# A nanobody against a PqqD family chaperone

The surface covered by this nanobody ran from a strand of the target, through a short loop into the start of a helix, and across neighbouring helices, mixing acidic side chains with hydrophobic patches. The target was a PqqD family peptide modification chaperone from Lachnospiraceae.

Target: MKKTEGYIVKRLEDEYLVLPTGKRTEEVNEVISLSETAGFIYLHAEEAENIDELAQIVGKEYGIDSSEVYEDVKSVVKTLQDKRILL

Starting nanobody: QVQLQESGGGLVQAGGSLRLSCAKSGRTSSVDAMGWFRQAPGKEREFVAAILFIGGKKNYADSVKGRFTILRDKGMNTAYLQMNSLEPEDTAVYYCAANSRASLDPDEFSFWGQGTQVTVSS

Computed backbone of the complex, before any changes:
């Protein structure tokens, strides 16, 4: 999966801040704060071709079978896509 | 800026049931866990229950195990507290809480709602 261009990510303790850069700043005037879990998914999204692969990555990180987190990961991905930071 | 809004509080007779809801708003923020705390008059606020949005793991205070159930929705914006077999001692203001740390530890909740009154009469 691909990240939208024109953003940088900064880790602040338990949060991830997604900040617009360059020309993106002309369209976006807000900072998006991601939780630990949403930030993890965002940072690892390009390592996966689909939700199944991303759920395997998440399941391994949290010690949970990928089938048990599939719908949860799908929901996070949809939220990131709705925020237009993930394609 | 996570904003939390409770609903579903009210008056109920002992032995009855209520369902509380907590809705998260705030377009630019996400949370990993939601939970409930309560505060009775003259007492300290106490933990009731919490749930993780990823995986659905739950934590309950001993005083409510078997009577209360915490649930989450697919959209990761709402948690529910189903309260059964209510007792007068459950009377309190119930506060929704959330965190962004993927934690069920009561000490790690940092976002708070305004509270909703639950009153259990005998």
């Amino acid at each position: 999966m691909k990240k939208t261009e024109g953003y940088i990510v900064k880790r602040l303790e338990d949060e991830y801040l997604v900040l617009p850069t360059g020309k993106r700043t002309e369209e976006v005037n807000e900072v998006i704060s991601l939780s630990e879990t949403a930030g993890f998914i965002y940072l690892h999204a390009e390592e996966a071709e689909n939700i199944d692969e991303l759920a395997q990555i998440v399941g391994k990180e949290y010690g949970i079978d990928s089938s048990e987190v599939y719908e949860d990961v799908k929901s996070v991905v949809k939220t990131l896509q709705d925020k237009r930071i993930l394609l | 800026q996570v904003q939390l809004q409770e609903s579903g509080g009210g008056l109920v007779q002992a032995g009855g049931s209520l369902r509380l809801s907590c809705a998260k708003s705030g377009r630019t923020s996400s949370v990993d866990a939601m939970g409930w705390f309560r505060q009775a008059p003259g007492k300290e606020r106490e933990f009731v229950a919490a749930i993780l949005f990823i995986g659905g793991k739950k934590n309950y205070a001993d005083s409510v195990k078997g009577r209360f159930t915490i649930l989450r929705d697919k959209g990761m914006n709402t948690a529910y507290l189903q309260m059964n077999s209510l007792e007068p001692e459950d009377t309190a203001v119930y506060y929704c809480a959330a965190n962004s740390r993927a934690s069920l530890d009561p000490d790690e909740f940092s976002f708070w709602g305004q509270g909703t009154q639950v009153t259990v009469s005998s």

All structures and outcomes here were model predictions, untested by experiment. Numbering is sequential along each chain rather than by an antibody scheme, and residues belong to the binder unless marked as the target's. Each mutant was made from the current lead, initially the starting nanobody, and only improvements were carried forward.

## Ser29Asp

Ser29 in CDR1 grazed target Ser33 and Lys83. Aspartate here was predicted to impair binding. It formed a salt bridge with target Lys83 and a backbone hydrogen bond with target Ser35, but Arg27 and Thr28 lost hydrogen bonds, which may have outweighed those gains.

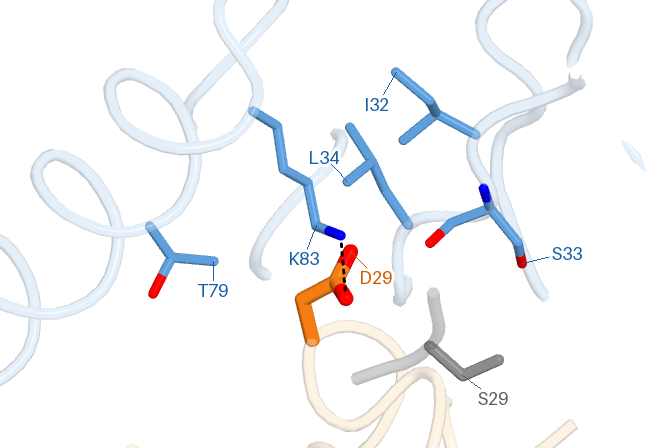
Ser29Asp (old side chain gray, new orange) near target Ser33 and Lys83 (blue), with the old binder laid onto the new pose. The close-ups each come from a single predicted structure, whose polar contacts are dashed; only those that persist from model to model count as bonds in the text.

## Lys58Thr and Ser100Leu

Lys58 in CDR2 had no consistent contact, while Ser100 in CDR3 lay against target Ser35 and bonded backbone to backbone with target Glu36. The double mutant was a better predicted binder and became the current lead. Leu100 kept those contacts and added packing against target Asp14 and Glu15, while Thr58 remained uninvolved. Leucine's larger surface was a plausible reason, although neither substitution was tried alone.

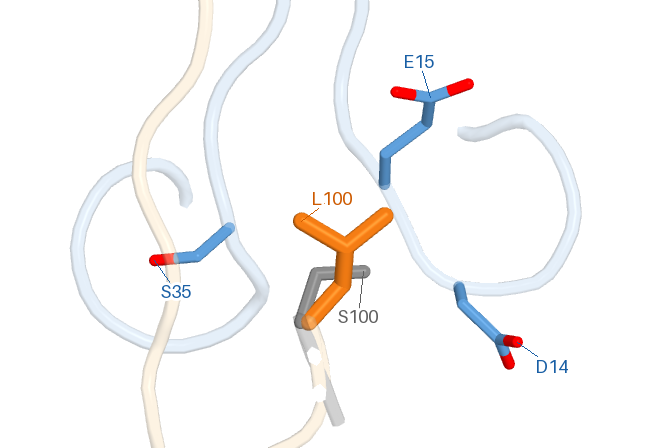
Ser100Leu beside target Asp14, Glu15 and Ser35.

## Ser30Gly and Phe53Leu

Ser30 in CDR1 hydrogen-bonded to target Ser35, and Phe53 in CDR2 only brushed target Asp72. With both replaced, predicted binding was reduced. Gly30 lost the serine's hydrogen bonds, and Leu53 stayed peripheral. A more flexible loop or the missing aromatic ring could have been responsible.

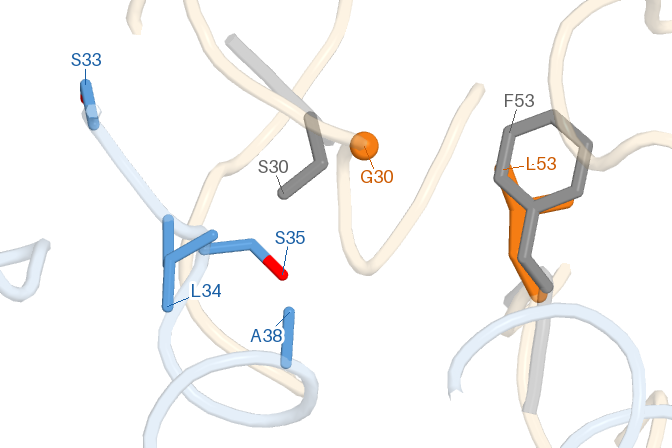
Ser30Gly and Phe53Leu, with target Ser33, Leu34, Ser35 and Ala38.

## Asp32Glu

Asp32 in CDR1 hydrogen-bonded to target Ser35 and Thr37, including the latter's backbone, despite the like charge of target Glu36 nearby. Glutamate made a far poorer predicted binder. It retained these bonds, but Ser30 and Lys74 lost hydrogen bonds and Met76 lost some packing. Fitting a longer side chain against the start of the helix probably displaced other parts of the interface.

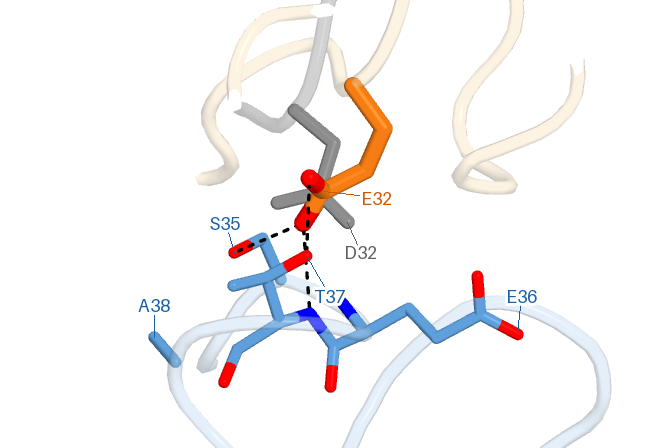
Asp32Glu beside target Ser35, Glu36 and Thr37.

## Val31Ile

Val31 in CDR1 made only glancing contact with target Ser35. Isoleucine left predicted binding essentially unchanged and was not kept. Its contact was equally faint, so the added carbon apparently found little to touch.

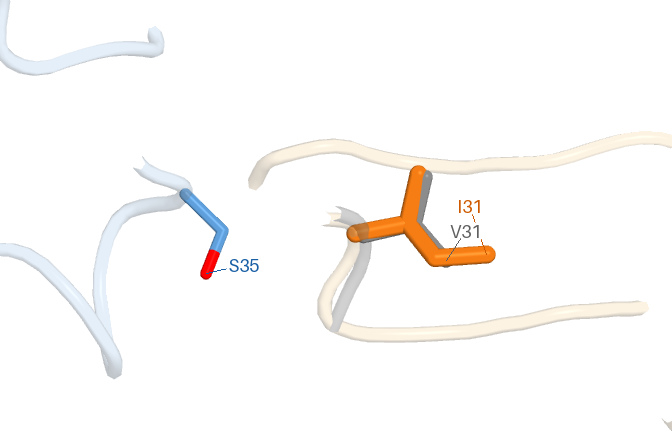
Val31Ile near target Ser35.

## Asp32Pro and Phe53Leu

Asp32 bonded to target Ser35 and Thr37, whereas Phe53 scarcely reached target Asp72. Together, these substitutions were predicted to impair binding severely. The mutant could not be placed reliably on the target. Proline's side chain cannot hydrogen-bond, a likely cause, though its effect was not separated from that of Leu53.

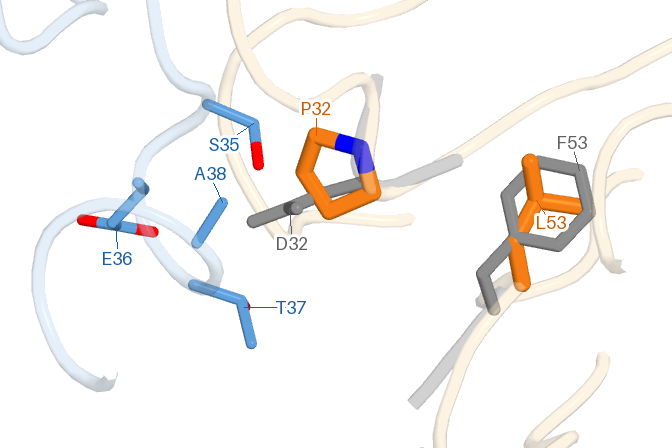
Asp32Pro and Phe53Leu laid onto the earlier pose, with target Ser35 through Ala38.

## Ser29Leu

Ser29 still only skimmed target Ser33 and Lys83. Predicted binding improved with leucine, and this mutant became the current lead. Leu29 nestled against target Ile32, Leu34, Thr79 and Lys83, and its backbone bonded to that of target Ser33. It appeared to fill a largely nonpolar patch between strand and helix, for which serine was too small and aspartate too polar.

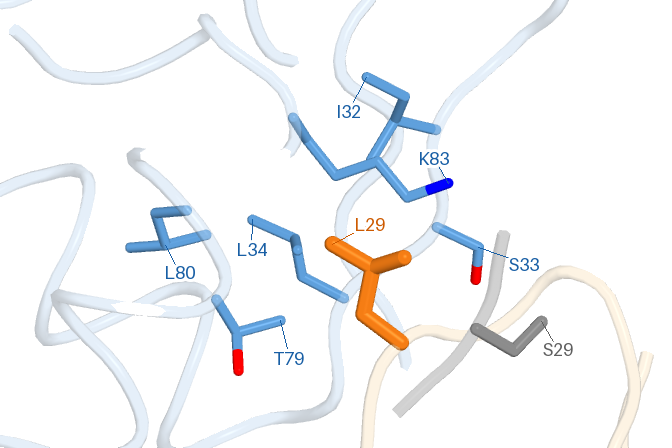
Ser29Leu among target Ile32, Leu34, Thr79 and Lys83.

## Asp32Thr

In the current lead, Asp32 retained its hydrogen bonds to target Ser35 and Thr37. Threonine greatly reduced predicted binding. It rested against target Thr37 but made none of those bonds, perhaps because its branched side chain could not orient the hydroxyl suitably.

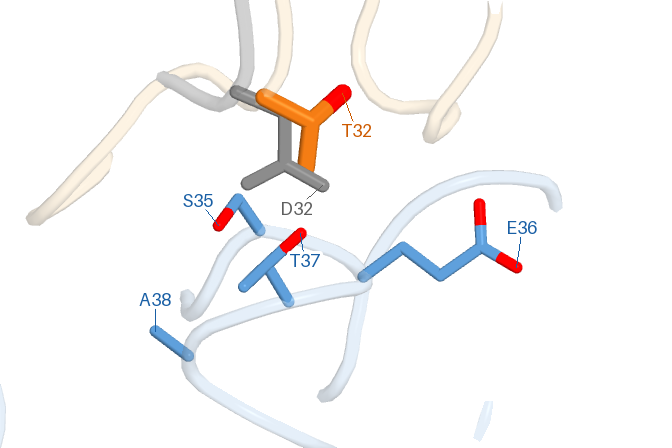
Asp32Thr beside target Ser35, Glu36 and Thr37.

## Gly55Pro

Gly55 in CDR2 used its backbone to hydrogen-bond to target Asp72. The proline mutant was a poorer predicted binder. Pro55 touched target Ile64, but the hydrogen bond disappeared, as did Met76's packing against target Asp72 and Val76. Proline lacks a backbone NH and restricts loop shape, either of which could explain the result.

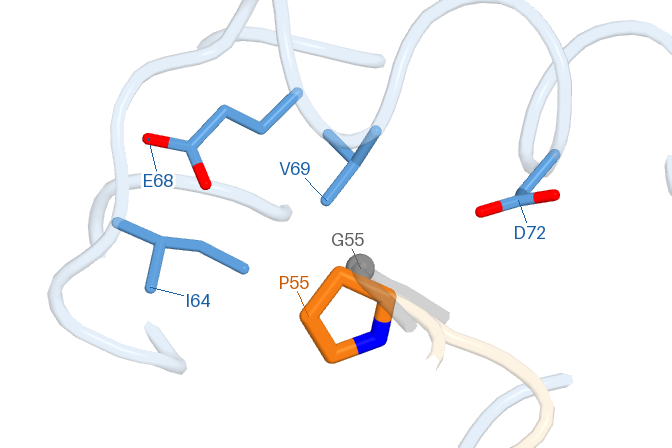
Gly55Pro near target Ile64 and Asp72.

## Ser30Pro and Arg101Tyr

Ser30 now lay only loosely against target Ser35 and Ala38. Arg101 in CDR3 formed a salt bridge with target Asp14 and touched target Glu36. Replacing both sharply reduced predicted binding. The nanobody adopted a different pose, with Tyr101 hydrogen-bonded to target Thr79 and Pro30 grazing target Thr37. Losing the salt bridge, stiffening CDR1, or both may have undermined the original arrangement.

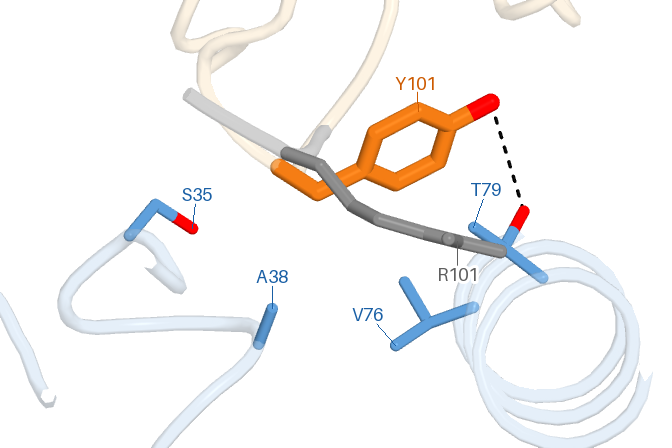
Arg101Tyr near target Val76 and Thr79, with the old binder laid onto the new pose.

## Asp32Ser

Asp32 engaged target Ser35 and Thr37 where the helix began. Serine was predicted to impair binding, though less than threonine had. It preserved the hydrogen bonds, while Arg101 lost contact with target Glu36. A neutral hydroxyl probably suited the partial positive charge at a helix's amino end less well than a carboxylate did.

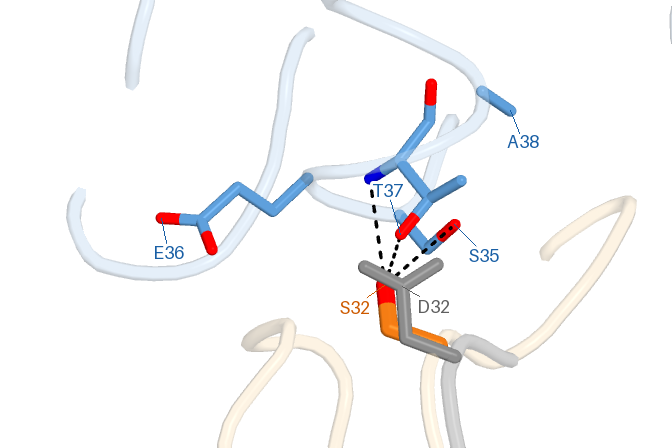
Asp32Ser beside target Ser35, Glu36 and Thr37.

## Asp32Lys and Ala102Asn

Asp32 held target Ser35 and Thr37, while Ala102 in CDR3 touched target Tyr62 and bonded through its backbone to target Glu36. This mutant was a much poorer predicted binder, with no dependable pose. A long, positive lysine seemed ill suited to the start of the helix, but Asn102 may also have contributed.

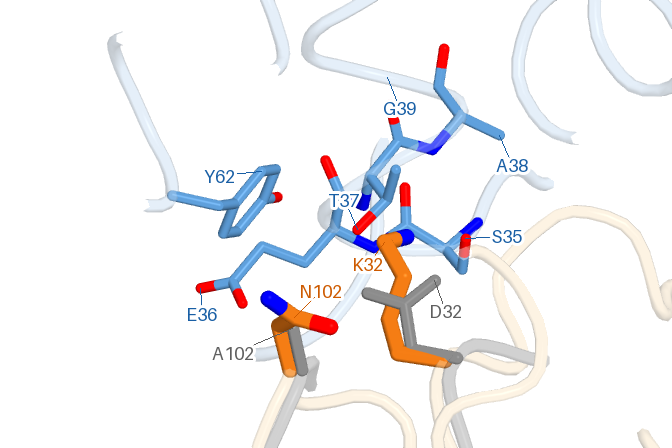
Asp32Lys and Ala102Asn laid onto the earlier pose, with target Ser35, Glu36, Thr37 and Tyr62.

## Ser30Arg

Ser30 had only marginal contact with target Ser35 and Ala38. With arginine, predicted binding was about the same, and the current lead stood. Arg30 hydrogen-bonded to target Ser75 and Thr79 and leaned on target Val76, but Met76 lost its packing against target Asp72 and Val76. Gains and losses may have cancelled.

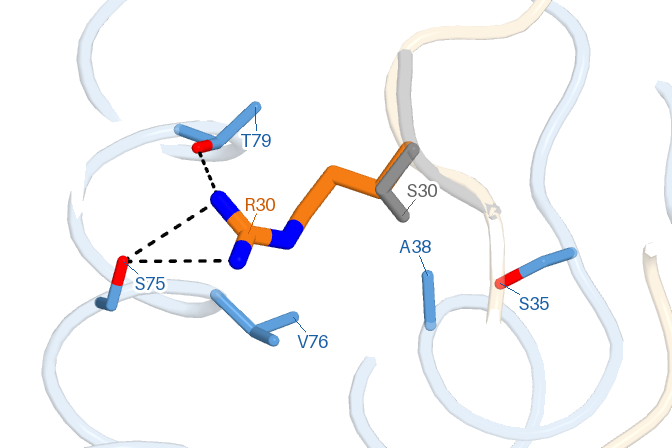
Ser30Arg near target Ser75, Val76 and Thr79.

## Thr28Ile and Leu29Ile

Thr28 in CDR1 hydrogen-bonded to target Ser33, and Leu29 occupied the patch around target Ile32 and Leu34. The paired isoleucines reduced predicted binding. Ile29 kept leucine's partners, whereas Ile28 lay against target Ser33 and Leu34 without the hydrogen bond. The missing hydroxyl may have mattered, but so may the altered branching at position 29.

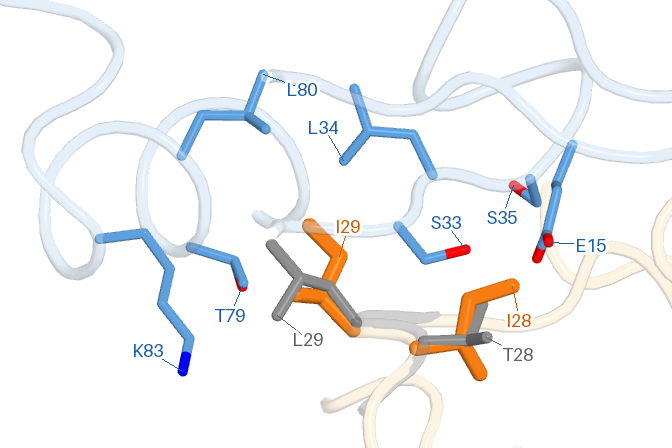
Thr28Ile and Leu29Ile near target Ser33, Leu34, Thr79 and Lys83.

## Ala102Tyr

Ala102 offered just a methyl group to target Tyr62, alongside its backbone bond to target Glu36. Tyrosine was predicted to improve binding and was carried forward. It kept that bond and packed against target Thr37, Tyr62 and Ile64, its ring probably covering surface that alanine had left exposed.

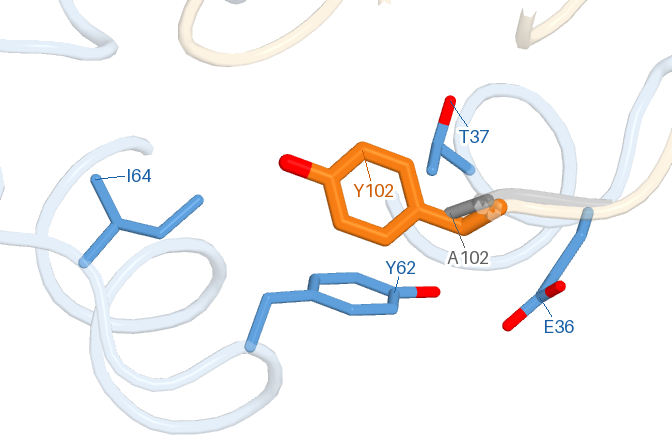
Ala102Tyr among target Glu36, Thr37, Tyr62 and Ile64.

## Leu100His

Leu100 rested against target Asp14, Glu15 and Ser35. Histidine gave a poorer predicted binder. It kept the backbone bond to target Glu36 and still touched target Asp14 and Glu15, but no longer packed against target Ser35. The flat, polar ring may have fitted less closely than leucine.

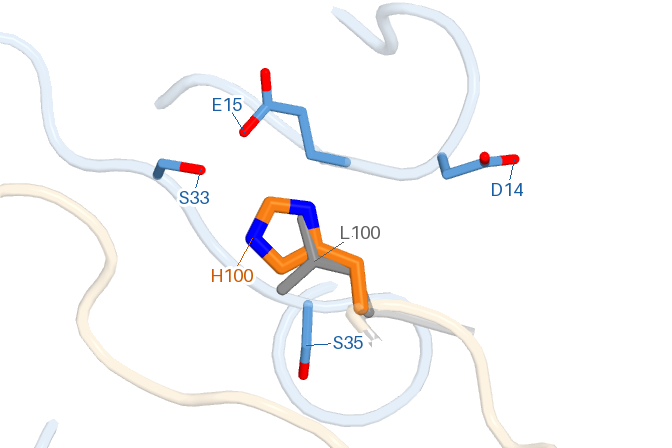
Leu100His beside target Asp14, Glu15 and Ser35.

## What this target wants from a binder

The best design carried Ser29Leu, Lys58Thr, Ser100Leu and Ala102Tyr, and was a far better predicted binder than the starting nanobody.

Final nanobody: QVQLQESGGGLVQAGGSLRLSCAKSGRTLSVDAMGWFRQAPGKEREFVAAILFIGGKTNYADSVKGRFTILRDKGMNTAYLQMNSLEPEDTAVYYCAANLRYSLDPDEFSFWGQGTQVTVSS

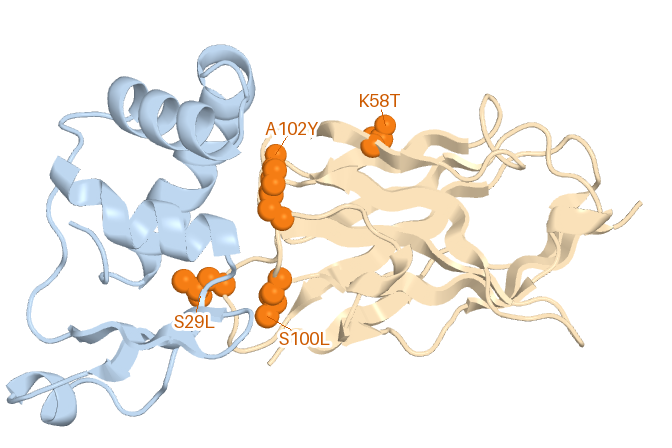
The final complex, with the target pale blue, the binder pale orange and side chains that differ from the start as orange spheres.

The predictions favored a short carboxylate, Asp32, hydrogen-bonded to target Ser35 and Thr37. Glutamate, threonine and serine each did worse, as did double mutants containing proline or lysine there. Around this polar centre, they favored larger, mostly nonpolar side chains: leucine at 29 against target Ile32 and Leu34, leucine at 100 against target Asp14, Glu15 and Ser35, and tyrosine at 102 against target Tyr62 and Ile64.

The modelled interface also retained salt bridges from Arg101 to target Asp14 and from framework Arg72 to target Asp72, hydrogen bonds from Thr28 and the backbones of Gly55 and Lys74, and packing by Ile54 and Met76. The predictions disfavored aspartate at 29, proline at 55 and histidine at 100, and showed no benefit from arginine at 30 or isoleucine at 31. Overall, they favored adding well-fitted packing while leaving the hydrogen bonds of Asp32 intact.